User: My target is a fungal peptidylprolyl isomerase, and my binder is a nanobody.

Target sequence: MRFLTLLTFIPAVALALDKPLDIARTHTVECTRKTQRGDTINVHYRGTLAADGSEFDASYNRGQPLSFVVGQGQVIKGWDEGLLDMCPGDKRTLTIQPEWAYGDRGVGPIPGGSVLVFETELVGIQGVKKDEL

Starting nanobody: EVQVVESGGGLVQPGGSLRLSCAASGFPSGTSPLAMAWYRQAPGNQHERVAIILFTGAAFYPDSVKGRFTISRDNAKNTGYLQMNSLKSEDTAVYYCARMYQDEDTGEIYDYWGQGTQVTVSS

What is the site like?

Model: It is an aromatic pocket around target Y45, W79 and Y102, bordered by loops and charged residues. All structures and outcomes here are predictions rather than measurements, and may be mistaken. Numbering runs sequentially along each chain, without an antibody scheme.

User: The first candidate is L54D+G57E+D111G. Binder L54 rests on target Y102, G57 grazes target R62, and D111 forms a salt bridge with target R105. What happens?

Model: A large predicted loss, so the starting design remains the baseline. D54 lies near target D57, E57 finds no steady partner, and the salt bridge disappears. Charge repulsion and lost pairing probably both contribute.

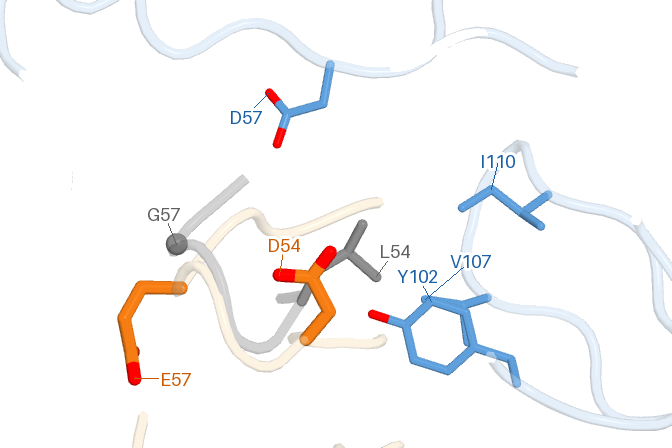
L54D and G57E near target D57 and Y102, with old side chains gray, new ones orange and target residues blue. Each close-up shows one of several predicted models, with close polar atoms joined by dashes; the discussion ignores those that don't recur across predictions.

User: And T56H+I109S? T56 hydrogen-bonds to target Y45 and D57 and touches target L66 and W79; I109 meets target R105.

Model: It underperforms badly in silico. H56 adds hydrogen bonds but leaves target L66 and W79, while S109 only brushes R105. The extra polar contacts apparently cannot replace that packing.

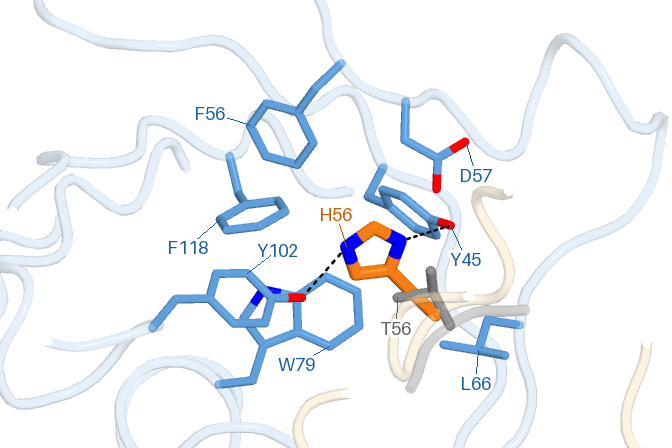
T56H among target Y45, D57, L66 and W79.

User: What about I52R+F55P+E104R? I52 touches target V107 and G108, F55 nestles among target V75, I76, W79 and Y102, and E104 lies near target D80.

Model: This is predicted to diminish binding sharply. No reliable pose emerges, so contacts cannot explain it, though losing the pocket's phenylalanine is a plausible cause.

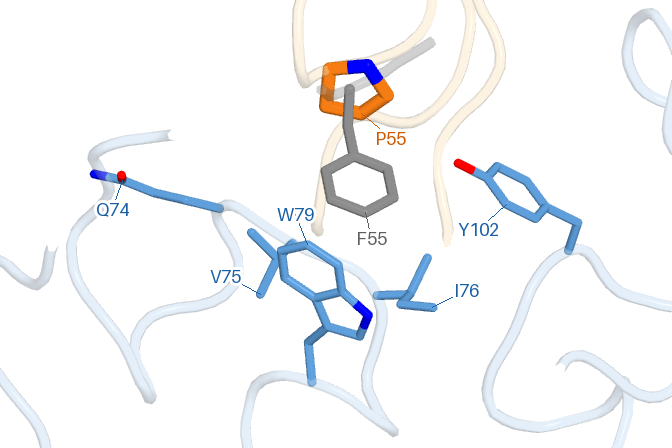
F55P laid onto the earlier pose, beside target V75, I76, W79 and Y102.

User: How does L34I+F60K+D111G fare? The old residues contact target Y102, P109 and R105, respectively.

Model: It is a predicted loss. I34 adds target I76 and K60 hydrogen-bonds to the target F56 backbone, but removing the salt bridge may outweigh both.

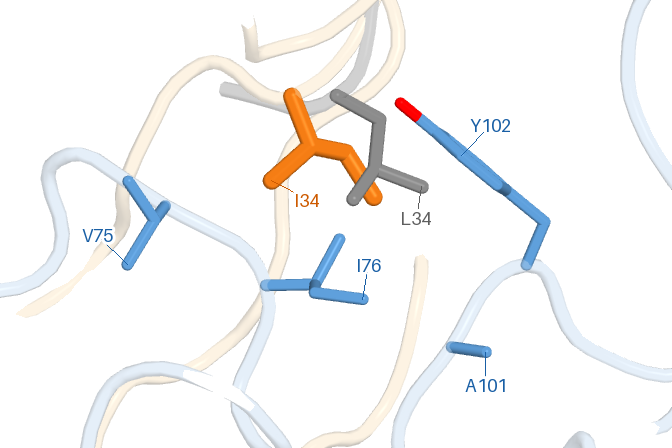
L34I beside target I76 and Y102.

User: Consider F55I+I109V, which changes the ring in the pocket and the side chain on target R105.

Model: The pair is predicted to be harmful. V109 still touches R105, but I55 reaches only target Q74 and V75. Isoleucine probably cannot fill the pocket as the ring does.

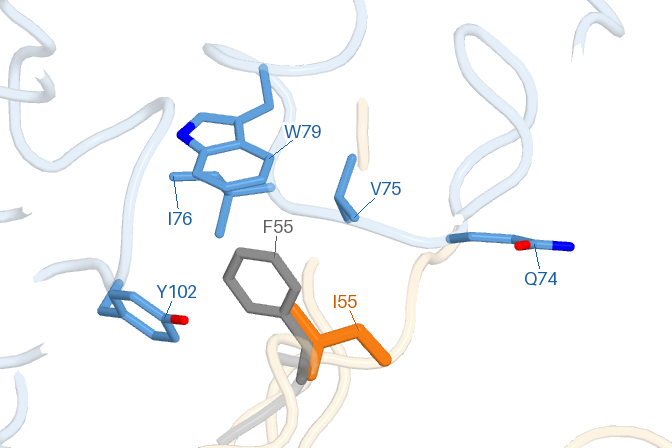
F55I with target Q74, V75, W79 and Y102.

User: What does G57S do, where glycine grazes target R62?

Model: It is predicted to be harmless, without benefit. Serine makes no lasting target contact, which may be why, and is not kept.

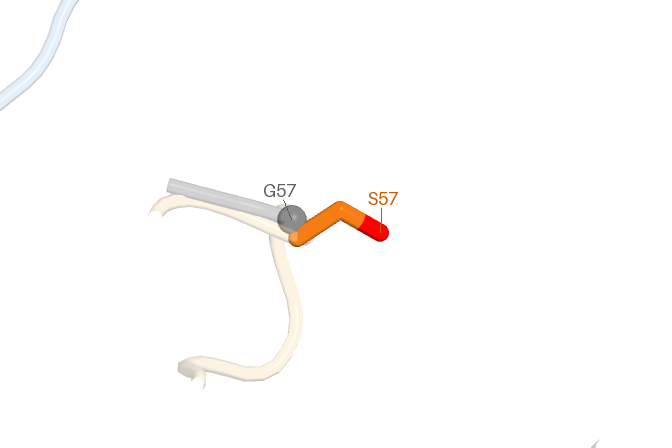
G57S, with no target residue close enough to draw.

User: And Q102Y? Binder Q102 hydrogen-bonds to the backbone of target A101.

Model: It outperforms in silico and becomes the baseline. The tyrosine only skims target E99 and W100, which explains little. The benefit may be indirect, since binder L34, L54 and M100 gain contacts with target I76, V107 and R105, respectively.

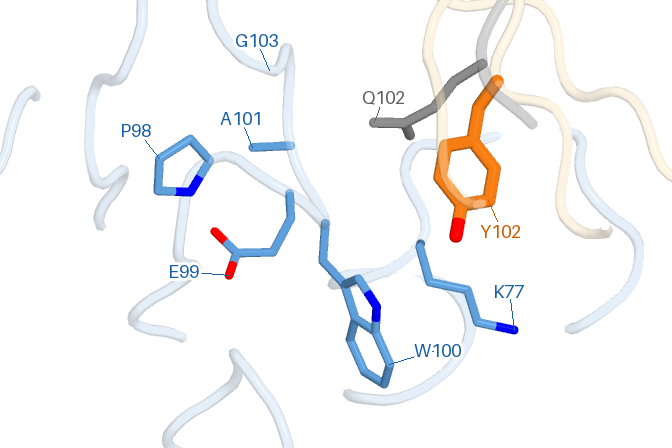
Q102Y near target E99, W100 and A101.

User: What about F60Y+M100R+I109V? Currently F60 touches target P109, M100 target R105 and V107, and I109 target Y102.

Model: A predicted gain, and all three substitutions carry forward. Y60 keeps P109 and hydrogen-bonds to the target F56 backbone. R100 bonds to the backbone of target Y102, R105 and G106, while V109 touches target Y102 and G103 and makes a backbone hydrogen bond with R105. These bonds may outweigh repulsion between the arginines, though no substitution is tested alone.

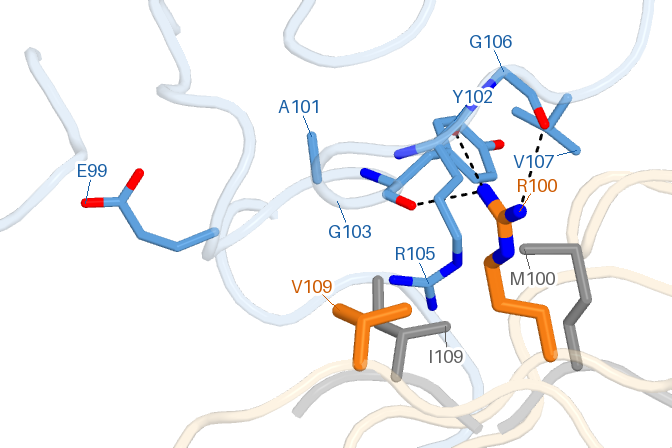
M100R and I109V beside target Y102, G103, R105 and G106.

User: Does D105E matter? Binder D105 has no stable target contact.

Model: Predicted binding is essentially unchanged, and the baseline stays. Glutamate finds no partner either.

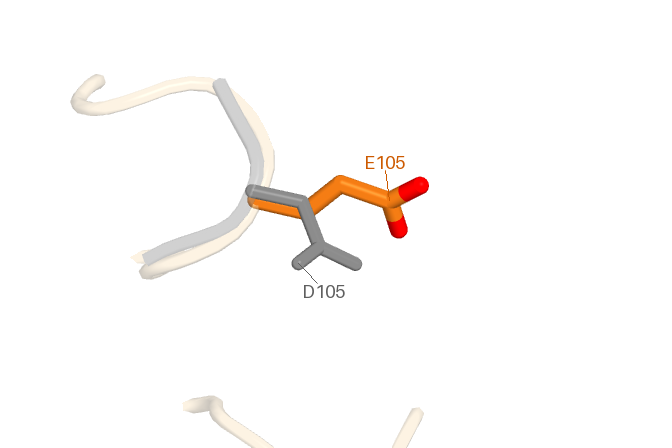
D105E, with no target residue near enough to show.

User: How about S32T+L34N? S32 hydrogen-bonds to the target G73 backbone, and L34 lies against target I76 and Y102.

Model: It is predicted to be very harmful. T32 trades G73 for target Q74, and N34 retains only I76. A polar amide probably suits this hydrophobic patch poorly, though the lost hydrogen bond could also matter.

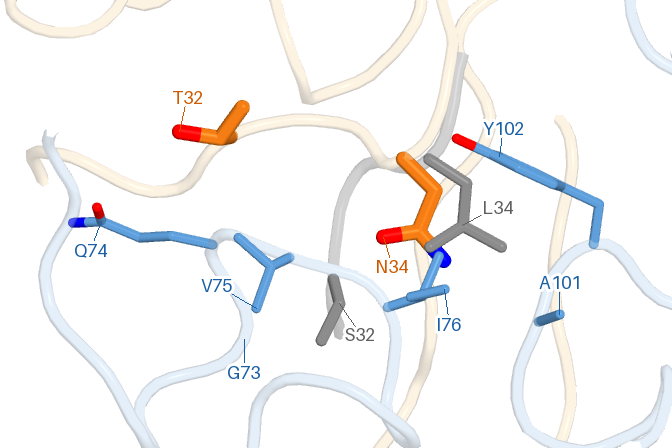
S32T and L34N near target G73, Q74, I76 and Y102.

User: And T56Y+A58Y+Y102V? T56 contacts target Y45, D57 and L66, A58 target D57, and binder Y102 now target K77.

Model: This candidate underperforms severely in silico. Its placement is too uncertain to assign contacts, but tyrosines may be too bulky at positions 56 and 58.

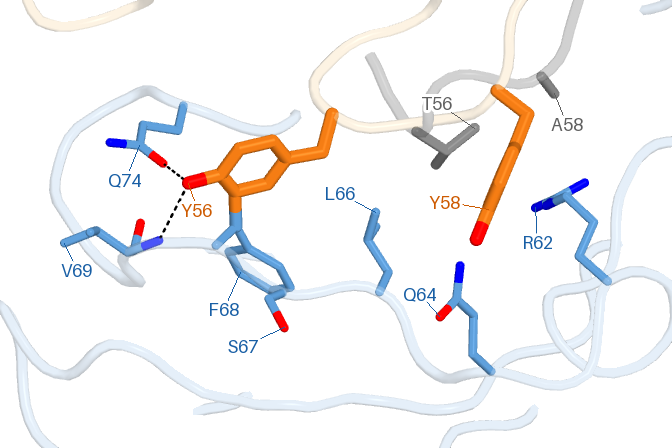
T56Y and A58Y with target R62, Q64 and L66.

User: What of Y101F+V109I? Binder Y101 has no steady partner, while V109 contacts target Y102, G103 and R105.

Model: The pair is neutral in silico and is not adopted. F101 remains unengaged, and I109 keeps target Y102 and the backbone bond to R105, suggesting either branched residue serves.

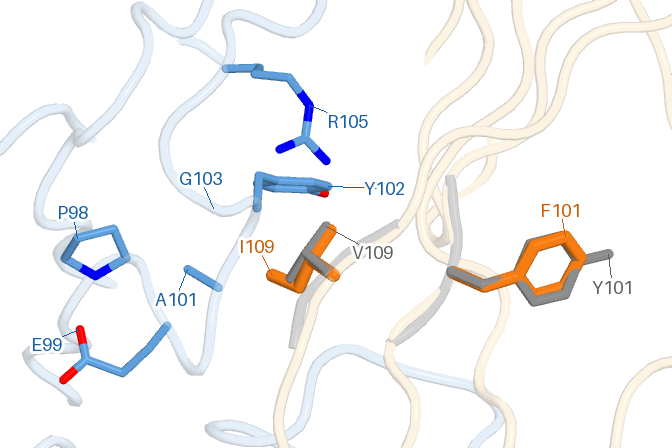
Y101F and V109I near target Y102, G103 and R105.

User: Binder G107 has no regular contact with the target. What does G107D do?

Model: It is predicted to be harmless, leaving the baseline as it is. D107 hydrogen-bonds to target W100, perhaps merely replacing bonds to water.

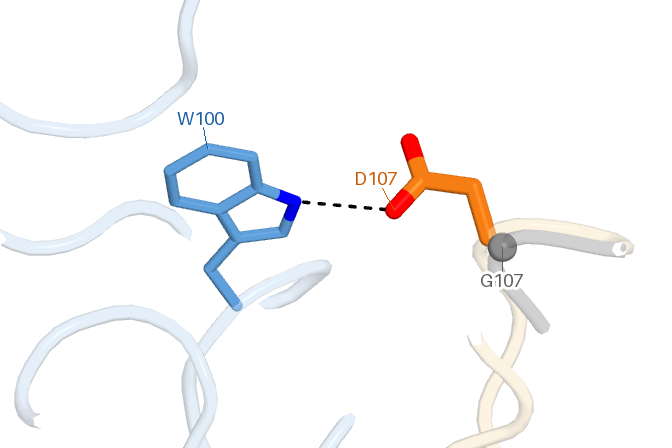
G107D beside target W100.

User: How does L54W+Y110F do? L54 sits on target Y102, and Y110 brushes target R105.

Model: The predicted loss is large. Without a trustworthy pose the cause is uncertain, but tryptophan may overcrowd the space leucine occupies.

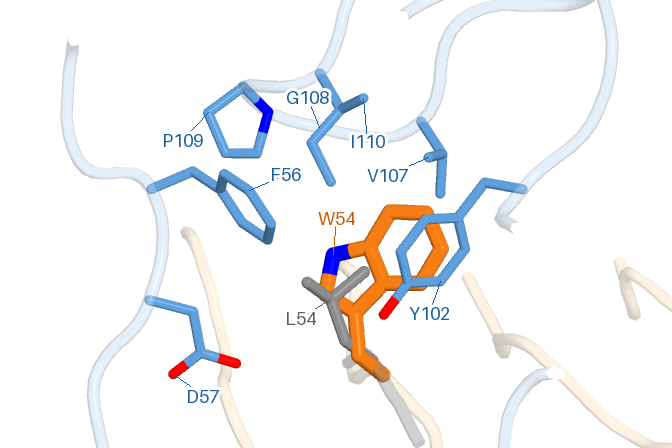
L54W laid onto the earlier pose, among target F56, Y102 and V107.

User: And R100L+Y102E? R100 bonds to the target's loop backbone, and binder Y102 leans on target K77.

Model: Together they are predicted to diminish binding. E102 still touches K77, and L100 meets target Y102 and R105. Leucine cannot supply arginine's hydrogen bonds, a likely cost.

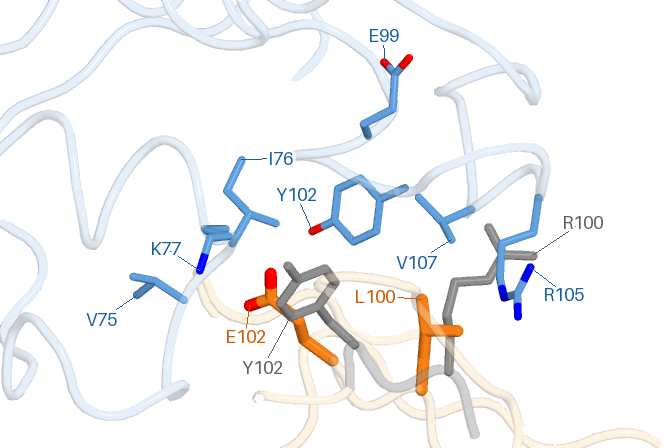
R100L and Y102E near target K77, Y102 and R105.

User: What about L34V+R100N+Y102L? That changes the same two residues, plus L34 on target I76 and Y102.

Model: It underperforms in silico. V34 loses I76, N100 hardly reaches target R105, and L102 shifts to target E99, W100 and A101. Losing the arginine's bonds may again contribute.

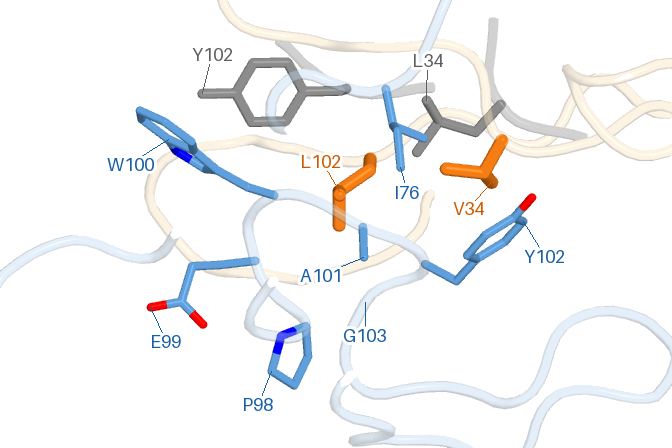
L34V and Y102L with target I76, E99, W100 and Y102.

User: How does S32L+Y110L compare? S32 bonds to the target G73 backbone, and Y110 lightly touches target R105.

Model: It is predicted to boost binding and becomes the baseline. L32 bonds backbone to backbone with G73 and rests against target Q74, while L110 has no steady contact. Binder G30, L34 and F55 gain contacts with target Q74, V75 and L66, respectively. CDR1 may sit more snugly, but the two substitutions' effects cannot be separated.

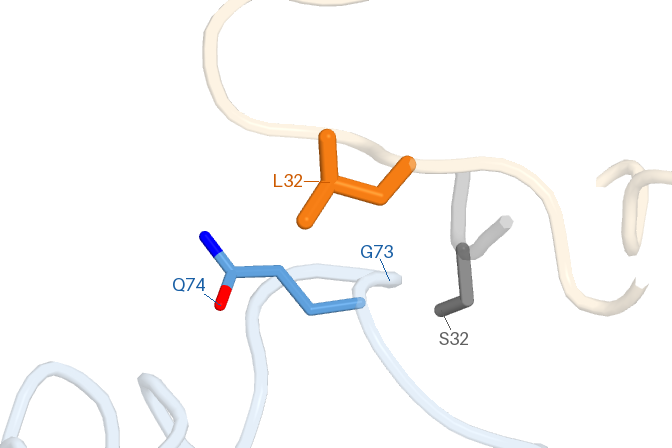
S32L beside target G73 and Q74, with the old binder laid onto the new pose.

User: Which design is best overall?

Model: The one carrying S32L+F60Y+M100R+Q102Y+I109V+Y110L, a large predicted gain over the start, with a confidently modelled interface.

Final nanobody: EVQVVESGGGLVQPGGSLRLSCAASGFPSGTLPLAMAWYRQAPGNQHERVAIILFTGAAYYPDSVKGRFTISRDNAKNTGYLQMNSLKSEDTAVYYCARRYYDEDTGEVLDYWGQGTQVTVSS

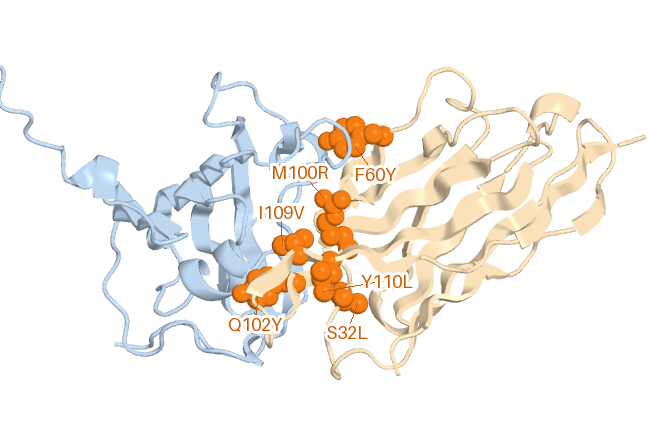
The final complex, with the target pale blue, the binder pale orange and side chains that differ from the start as orange spheres.

User: What does this target want from a binder?

Model: The predictions favor a hydrophobic center: aromatic F55 in the pocket, leucines at binder 34 and 54 against target Y102, and I52 on target V107. Small T56 and A58 fit beside target D57.

Around that center, they favor hydrogen-bond donors that reach the target's backbone, as Y60 and R100 do, and acidic D111 opposite target R105. Tyrosine at binder 102 is the only substitution predicted to be helpful in isolation. L32 belongs to a favorable pair, and binder 109 appears to accept valine or isoleucine. Binder 57, 101, 105 and 107 tolerate some change without benefit.

They disfavor polar or charged residues at binder 34 and 54, extra bulk at 54, 56 and 58, and losing F55, R100 or D111. These warnings come from combined substitutions, so each position's share remains an inference.